# Redesigning a minibinder against UTP--glucose-1-phosphate uridylyltransferase, edit by edit

The target is UTP--glucose-1-phosphate uridylyltransferase from Actinomycetota; the chain used may be one domain of it.

Target sequence: MLPDEIMGDSSLMKSLIAVYERTSSSSIGLKKVPASEVSNYGNVKVADSTGDTGANIVEILQVVEKPKPSETVSDLVIIGRYVLSPRVFDHLEAIKPSANGEFQLTDALALLARDNQLVGIVSEITRYDTGTPMGLLRAVIETTLSRKDIGPQLQTWLENKFRN

Starting binder, 92 residues: SFLVIDQLSSTQFEFTLYDSDDGDNKELVQVIVTPDGIEEYEEYIDDDDDYDKVEPEVEKVSDNTVSVTFRLYDKDDGGDSDYEFALAVSFN

Predicted structure:
């Protein structure tokens, strides 16, 4: 049973392909998860980004497969959507395969990240999931906080609400 | 060309190999792979593609890991340009 049925699958994959075509960098889908869940996934370190770019393209600097909780590098994890140039496999002769004579997908991703040739698209599924009351509320709050005209006002109101 | 990998479930990976031609993406082959091998396979190669065929091969390498190999056969066979690549994917 795959947990990604709450996403617009064709929309993310089309975006990943478009990013690959424009940049020649391989691209992968990412999502934010609670800290307690990061160890179940491929975890990524991304370049710092500024501005409000919710489902933005990010540069991936490091890939860590199923890290221990003490070894996590972010709250961003790989979801099973990948666009890879086959030419990357021509250059992997320097990577030792796993014990079974193959190399793992995450090893290829880590190599690409080291070479600054891996980007991610952060899926903002909680921002766009209006099918649940909490998902809708989160989408409205996060979108409104991003607005320059009323975002600061909302932030102040929220800070006051929770201070008490 | 480029390879798209879509994990459909905890037991299914879908591999789609595309050929890029002037910004048009044409599917060459699509294969669904499980821990037990190839579940589904479709080939979409026609006269306009760069290849005569693309052969997927799946080998079980452990209980939850398979190796998927794609062999690409170039249309102009003045040489014998077989091009192949492989990767292993784990289902857990």
């Amino acid at each position: 049973m795959l947990p990604d049925e709450i996403m617009g699958d064709s929309s993310l994959m089309k975006s990943l392909i478009a990013v690959y075509e424009r940049t020649s960098s391989s691209s992968i889908g990412l999502k934010k998860v609670p800290a307690s869940e990061v160890s179940n996934y491929g975890n990524v370190k991304v370049a710092d980004s500024t501005g409000d770019t919710g489902a933005n393209i990010v540069e991936i600097l490091q890939v860590v497969e199923k890290p221990k909780p003490s070894e996590t590098v972010s709250d961003l994890v790989i979801i099973g959507r990948y666009v890879l140039s086959p030419r990357v496999f021509d250059h992997l002769e320097a990577i030792k395969p796993s014990a079974n004579g193959e190399f793992q997908l995450t090893d290829a991703l880590a190599l690409l990240a080291r070479d600054n040739q891996l980007v991610g698209i952060v899926s903002e599924i909680t921002r766009y999931d209006t099918g649940t009351p909490m998902g809708l509320l989160r989408a409205v709050i996060e979108t409104t906080l991003s607005r320059k005209d009323i975002g600061p006002q909302l932030q102040t109101w929220l800070e006051n609400k929770f201070r008490n | 060309s480029f390879l798209v990998i879509d994990q459909l479930s905890s037991t299914q990976f879908e591999f789609t190999l595309y050929d890029s031609d002037d910004g048009d993406n044409k599917e060459l082959v699509q294969v669904i792979v499980t821990p037990d091998g190839i579940e589904e396979y479709e080939e979409y190669i026609d006269d306009d593609d760069d290849y005569d065929k693309v052969e997927p091969e799946v080998e079980k390498v452990s209980d939850n890991t398979v190796s998927v190999t794609f062999r690409l056969y170039d249309k102009d066979d003045g040489g014998d340009s077989d091009y192949e690549f492989a990767l292993a994917v784990s289902f857990n």

Every structure and every binding effect below was computed, not measured at the bench.

## Strand 7 and the first edge strand

The first candidate carried Tyr83Asp. Tyr83 sat in strand 7 of the binder, where its side chain hydrogen-bonded to the backbone of the target's Pro86 and packed against the target's Pro86 and Asp90. Introduced into this binder, Tyr83Asp was predicted to be a neutral change for binding, so the starting design stayed the reference. Asp83 made no lasting contact with the target, while the binder's Asn92 picked up a hydrogen bond to the target's Lys66. The tyrosine's contacts probably contributed little to the predicted binding.

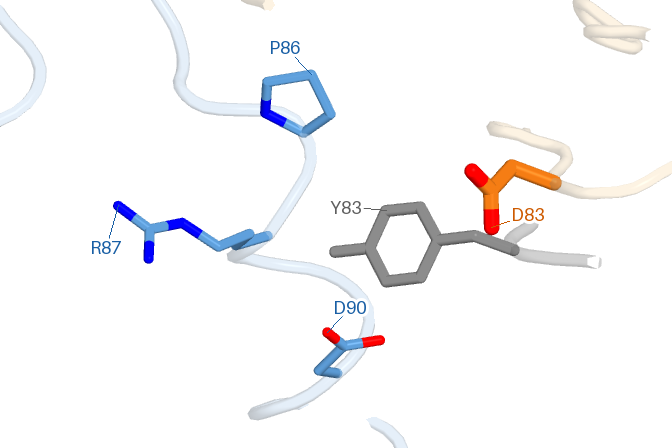
Close-up of Tyr83Asp, with the old side chain in gray, the new one in orange and the target's Pro86, Arg87 and Asp90 in blue. Throughout, dashed lines are the polar contacts of just the one model drawn; only those that persist from model to model count as bonds in the text.

Next came Leu3Met, in strand 1. Leu3 met the target through its backbone, which paired with the backbone of the target's Leu84. In this binder, Leu3Met was predicted to leave binding about where it was, and the reference did not change. Met3 kept the same backbone pairing. That fits a swap between two uncharged, greasy side chains at a spot where the backbone makes the contact.

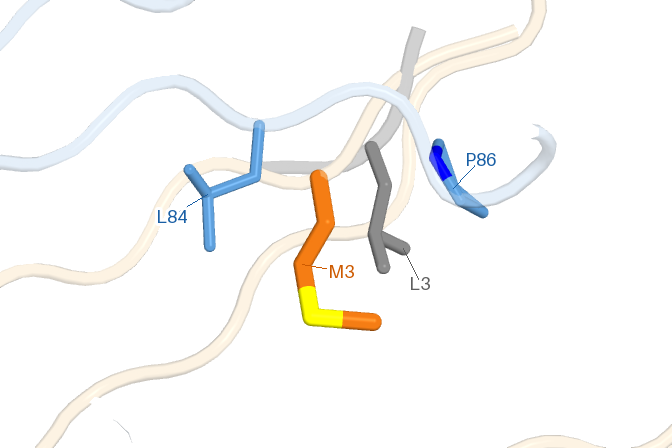
Close-up of Leu3Met beside the target's Leu84 and Pro86.

The same position was then given a ring, Leu3Phe, again starting from the backbone pairing with the target's Leu84. Leu3Phe, within the binding region of the binder, had a neutral influence on predicted binding to the target, and the reference stood. The pairing survived, and Phe3 also packed against the target's Phe89. An extra aromatic contact looks helpful on paper, but here it seems to have added little to what the backbone already supplied.

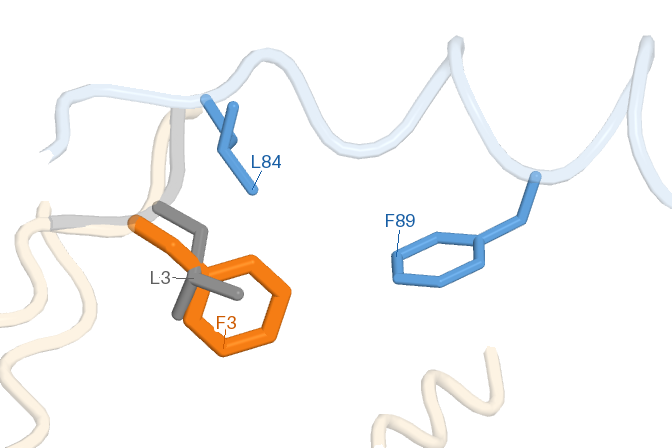
Close-up of Leu3Phe beside the target's Leu84 and Phe89.

A four-edit candidate followed: Leu3Met, Ile5Gln, Phe85Met and Ala88Leu. Ile5, also in strand 1, paired by backbone with the target's Tyr82 and packed on the target's Tyr82 and Leu105. Phe85, in a loop, packed on the target's Pro86 and Phe89. Ala88, in strand 8, paired by backbone with the target's Phe103 and Leu105 and touched Glu102 and Gln104. With these four edits engineered in, the target was predicted to find the binder a far looser partner, so the reference was kept. The model could not place this variant reliably, which leaves no new contacts to interpret. Leu3Met had been neutral alone, so suspicion falls on the other three, possibly on putting polar glutamine where isoleucine had been packed. Nothing here separates them.

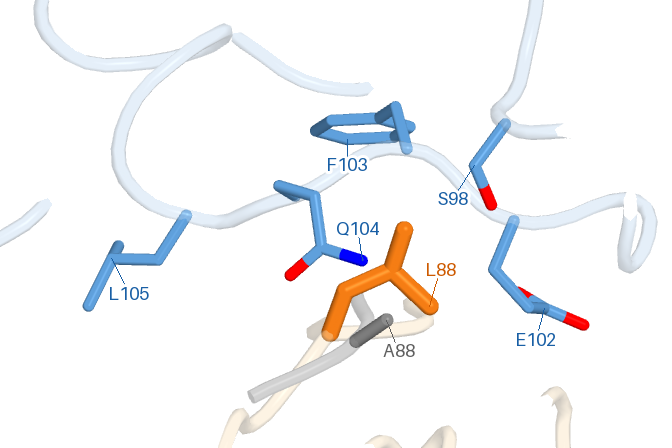
Close-up of Ala88Leu, the variant laid onto the earlier design's placement, with the target's Ser98, Glu102, Phe103, Gln104 and Leu105.

## Strand 8, the C-terminus and strand 2

The next candidate combined Ala88Ile, Val89Leu and Asn92Tyr. Ala88 had the contacts just described, Val89 packed on the target's Leu105, and Asn92, in the C-terminal loop, used its backbone to hydrogen-bond to the target's Lys66. Relative to the reference, the set was predicted to be neutral for binding the target, and nothing was carried forward. Ile88 now packed on Phe103 without the steady backbone pairing, Leu89 had no lasting contact, and Tyr92 only grazed Lys66 and Gln104. So much lost contact would suggest a penalty, and the contacts don't explain why none was predicted.

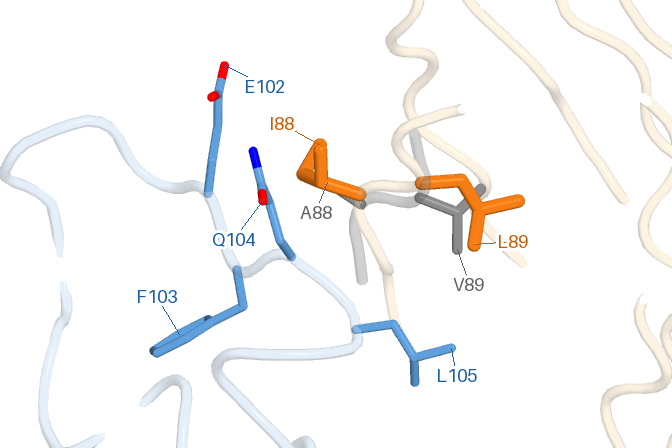
Close-up of Ala88Ile and Val89Leu beside the target's Glu102, Phe103, Gln104 and Leu105.

Leu17Ile was tried in strand 2, where Leu17 merely brushed the target's Pro86. Introduced into this binder, Leu17Ile was expected to be a neutral change for binding, and the reference stayed put. Ile17 made no steady contact. The two side chains are alike in size and greasiness, and the position probably lies too far out to matter much.

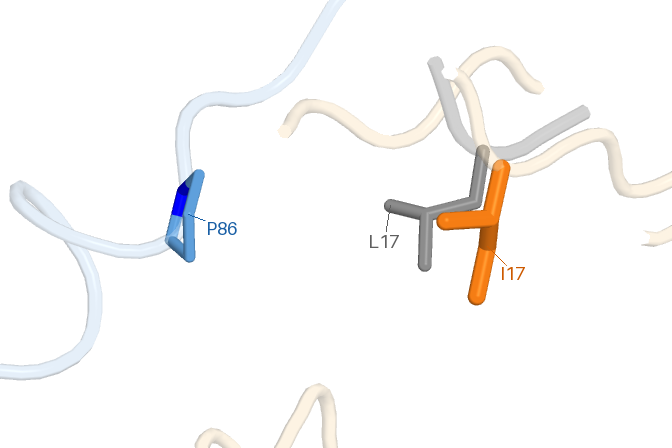
Close-up of Leu17Ile beside the target's Pro86.

Ser20His was also in strand 2. Ser20 had no steady contact with the target. In this binder, Ser20His was predicted to boost binding, and it became the new reference. His20 packed against the target's Glu21. This was a single edit, so the gain belongs to it; the likely reason is that the larger histidine reached a residue that the small serine could not.

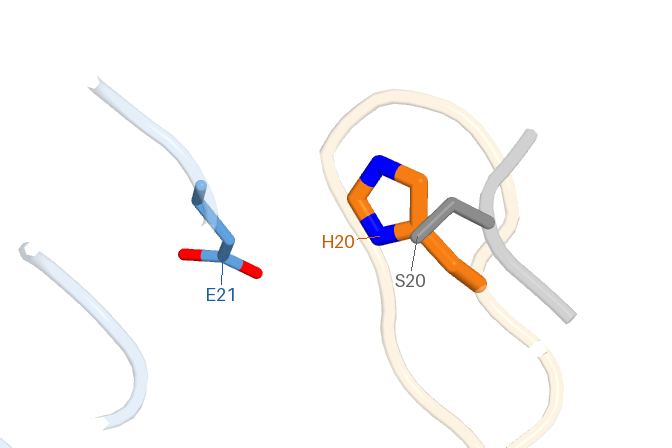
Close-up of Ser20His beside the target's Glu21.

## The position 85 corner and the loops around it

From that reference, a candidate took on Asn25Thr, Tyr83Glu and Phe85Tyr. Asn25, in strand 3, hydrogen-bonded to the target's Glu21; Tyr83 now only skimmed the target's Pro86; Phe85 packed on the target's Phe89. Together, these edits within the binding region strongly disfavored predicted binding to the target, and the reference was retained. Oddly, the contacts looked intact: Thr25 kept the hydrogen bond to Glu21, Glu83 still skimmed Pro86, and Tyr85 packed on Ser85, Pro86 and Phe89 of the target. They give no explanation for the large drop.

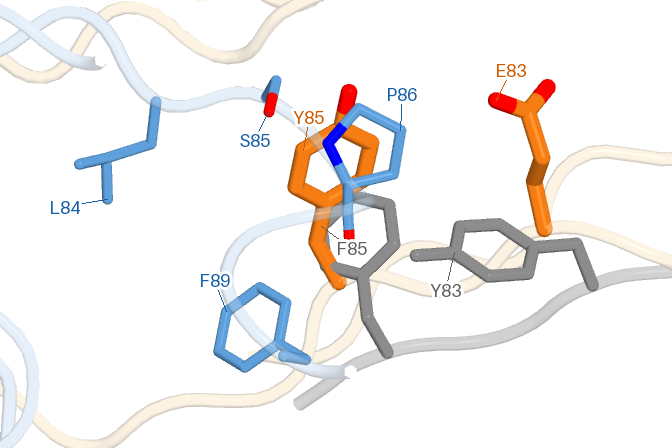
Close-up of Phe85Tyr and Tyr83Glu beside the target's Leu84, Ser85, Pro86 and Phe89.

A related candidate held Ser9Asp, Glu40Met, Tyr83Glu and Phe85Trp. Ser9, in strand 1, lightly touched the target's Asp129 and Thr130; Glu40, in strand 4, had no steady contact; Tyr83 and Phe85 were as before. With this set engineered in, the target was predicted to find the binder an essentially unchanged partner, and the reference held. Trp85 packed on the target's Leu84, Ser85, Pro86 and Phe89, while Asp9 packed against Asp129, an acid beside an acid. Repulsion there may have offset what the bigger ring gained. Glu83 was in both this set and the previous one, so it does not bring a large loss in every context.

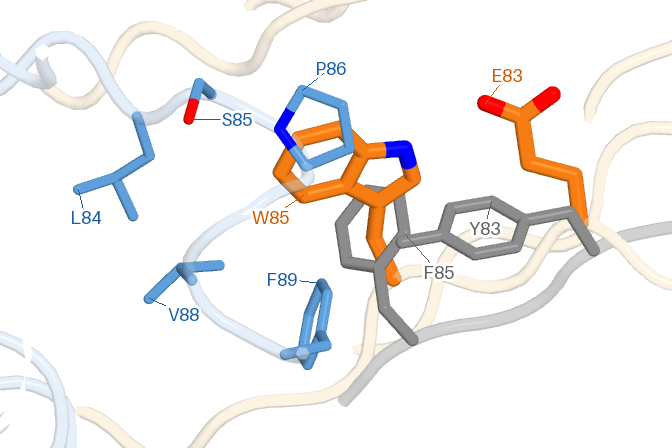
Close-up of Phe85Trp and Tyr83Glu beside the target's Leu84, Ser85, Pro86, Val88 and Phe89.

Asn92His was tested alone in the C-terminal loop, where Asn92 was only grazing the target's Lys66. Relative to the reference, Asn92His was predicted to be strongly detrimental to binding the target, and it was dropped. Yet His92 both hydrogen-bonded to Lys66 and packed on it, more contact than before. The local contacts don't explain the result, a reminder that a new hydrogen bond in a model is no guarantee of a better prediction.

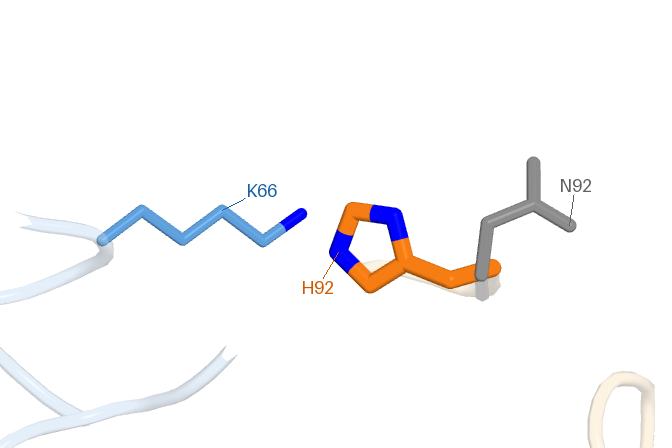
Close-up of Asn92His beside the target's Lys66.

## The strand 1 acid and the strand 6 side

Asp6Lys reversed a charge in strand 1. Asp6 packed on the target's Met13 and Arg81 and formed salt bridges with the target's Arg81 and Arg127. Introduced into this binder, Asp6Lys was predicted to be a clear setback for binding, so the reference kept its aspartate. The binder was modelled in a different placement, with Lys6 against the target's Glu102. The simplest inference is charge: a lysine cannot form salt bridges with arginines and would tend to be repelled by them.

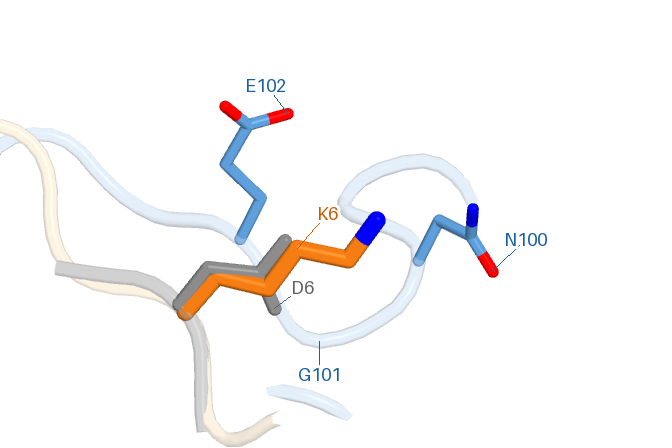
Close-up of Asp6Lys, the old binder laid onto the new placement, with the target's Asn100, Gly101 and Glu102.

Another candidate brought in Ser67Gly, Thr69Arg and Phe85Tyr. Ser67 and Thr69, both in strand 6, had no steady contact with the target, and Phe85 packed on the target's Phe89. In this binder, the trio was predicted to improve binding, and it became the new reference. Arg69 hydrogen-bonded to the backbone of the target's Asn100, Gly67 lightly touched Glu102, and Tyr85 packed on Ser85, Pro86 and Phe89. The binder's unedited Glu59 also gained a hydrogen bond to Asn100, despite lying near the like-charged Glu102. More polar contact around Asn100 may have helped, but the edits came together and the credit can't be divided.

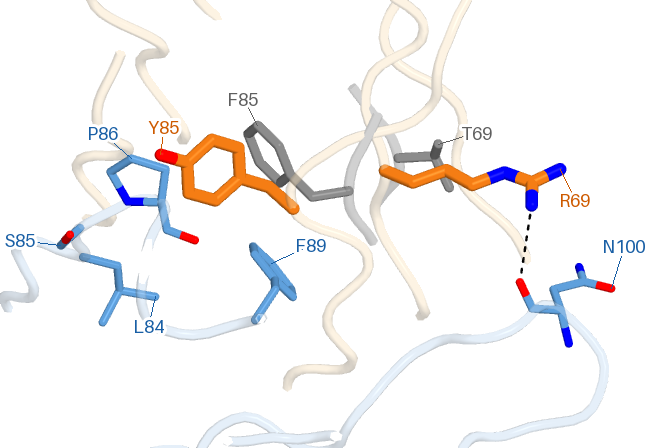
Close-up of Phe85Tyr and Thr69Arg beside the target's Leu84, Ser85, Pro86, Phe89 and Asn100.

## Back to strand 1, strand 8 and their flanks

The next set was Ile5Pro, Asp6Asn, Tyr85Gln and Ala88Gly. Ile5 still paired with and packed on the target's Tyr82, also packing on Leu105; Asp6 held its two arginines and touched Met13; Tyr85 had the contacts just listed; Ala88 paired with Phe103 and Leu105 and packed on Gln104. Within the binding region, this set was predicted to disfavor binding to the target by a wide margin, and the reference stood. The model found no placement it could trust. Proline fits poorly into a paired strand, which may be part of the problem, though four edits at once leave the blame shared.

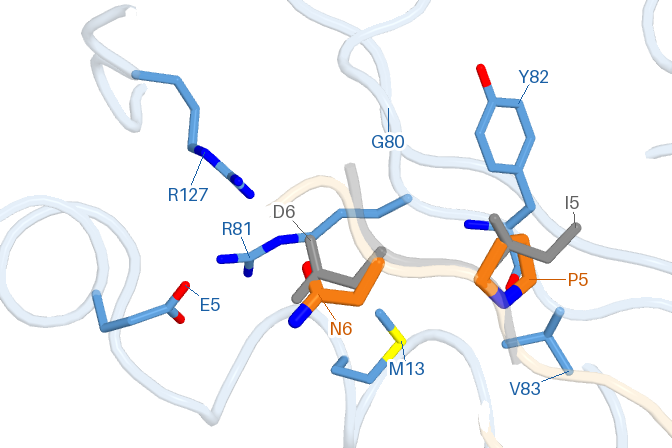
Close-up of Ile5Pro and Asp6Asn, the variant laid onto the earlier design's placement, with the target's Glu5, Met13, Gly80, Arg81, Tyr82, Val83 and Arg127.

Ile5Lys, Ser10Gly and His20Tyr came next. Ile5 was as above, Ser10 hydrogen-bonded to the target's Asp129 through both backbone and side chain, and His20 packed on the target's Glu21. With these edits engineered in, the target was predicted to find the binder a much looser partner, and the reference remained. The binder was modelled in another placement, and none of the three new residues kept a steady contact. A charged lysine is a poor stand-in for a packed isoleucine, a plausible but unisolated cause.

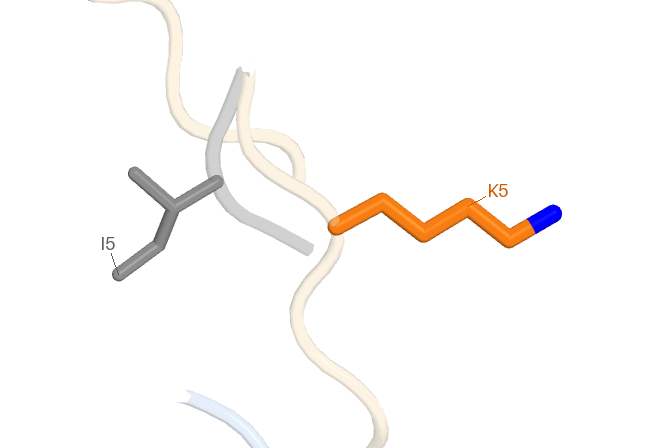
Close-up of Ile5Lys, the old binder laid onto the new placement, where no target residue is close enough to be drawn.

A further candidate combined His20Arg, Arg69Thr, Ala86Pro and Ala88Gln. His20 packed on the target's Glu21, and Arg69 bonded to the backbone of Asn100. Ala86, in the loop before strand 8, packed on Glu102 and paired by backbone with Phe103; Ala88 was unchanged. Relative to the reference, the set was predicted to be beneficial for binding the target, and it became the new reference. Gln88 hydrogen-bonded to the target's Ser98, Glu102 and Gln104 while keeping the backbone pairing. Pro86 kept its contacts and added Phe89; Arg20 only brushed Tyr20 and Glu21, and Thr69 touched nothing steadily. A longer polar side chain among polar neighbors is the likeliest contributor, but no variant isolates it.

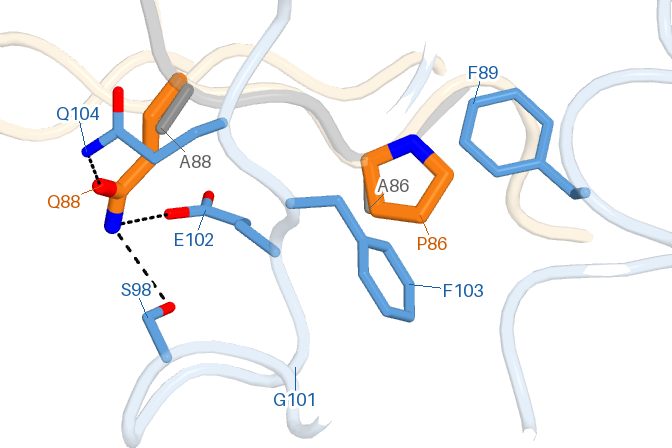
Close-up of Ala88Gln and Ala86Pro beside the target's Phe89, Ser98, Gly101, Glu102, Phe103 and Gln104.

Val4Ile, Ser10Leu, Gln88Arg and Val89Ala were then tried on that design. Val4 packed on the target's Met13 and Ile17, Ser10 held Asp129, Gln88 had its new hydrogen bonds, and Val89 packed on Leu105. Introduced into this binder, the set was predicted to be a severe setback for binding, and the reference was unchanged. Again there was no dependable placement to read. Leucine's side chain cannot hydrogen-bond to Asp129 as serine's did, which may have contributed.

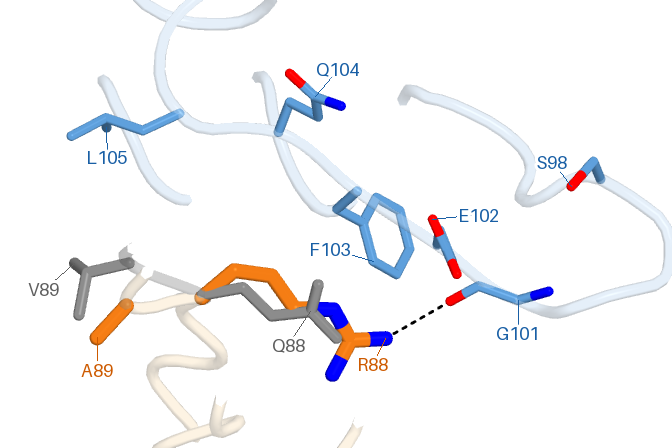
Close-up of Gln88Arg and Val89Ala beside the target's Ser98, Gly101, Glu102, Phe103, Gln104 and Leu105.

## The whole complex

The best design overall was therefore the one that introduced His20Arg, Arg69Thr, Ala86Pro and Ala88Gln. It was predicted to bind far better than the starting design, from which it differs by Ser20Arg, Ser67Gly, Phe85Tyr, Ala86Pro and Ala88Gln. Whether it really binds is unknown.

Final binder: SFLVIDQLSSTQFEFTLYDRDDGDNKELVQVIVTPDGIEEYEEYIDDDDDYDKVEPEVEKVSDNTVGVTFRLYDKDDGGDSDYEYPLQVSFN

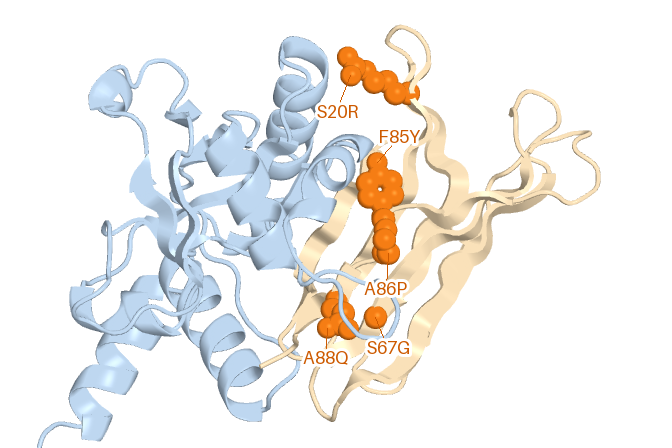
The whole final complex, with the target in pale blue, the binder in pale orange and the side chains that differ from the start as orange spheres.

## What this target wants from a binder

The predictions favor a binder that lays strand 1 and strand 8 along the target's own strand and loop backbones. Position 5 should stay greasy and strand-friendly: glutamine, proline and lysine each appeared in a set with a large predicted loss, though never alone. Position 6 favors an acid facing Arg81 and Arg127; lysine alone was worse, and asparagine appeared in a failed set. Position 3 is forgiving, since its backbone does the work.

At position 85, the predictions lean toward an aromatic ring against Pro86 and Phe89. Tyrosine is in the best design, although it also appeared in one poor set; tryptophan came in a neutral set, and methionine and glutamine only in poor ones. Position 88 seems to suit glutamine, which can hydrogen-bond around Glu102 and Gln104, while leucine, glycine and arginine all came in sets that lost heavily. Serine at position 10 looks worth keeping for Asp129, again without an isolated test.

Near Glu21, histidine at position 20 helped by itself, and arginine sits there in the best design. Positions 17 and 83 look tolerant. Position 92 calls for caution: histidine alone was costly there, for reasons the contacts don't show. Above all, the predictions advise against reversing the charge at position 6 or disturbing the packed core of strand 1.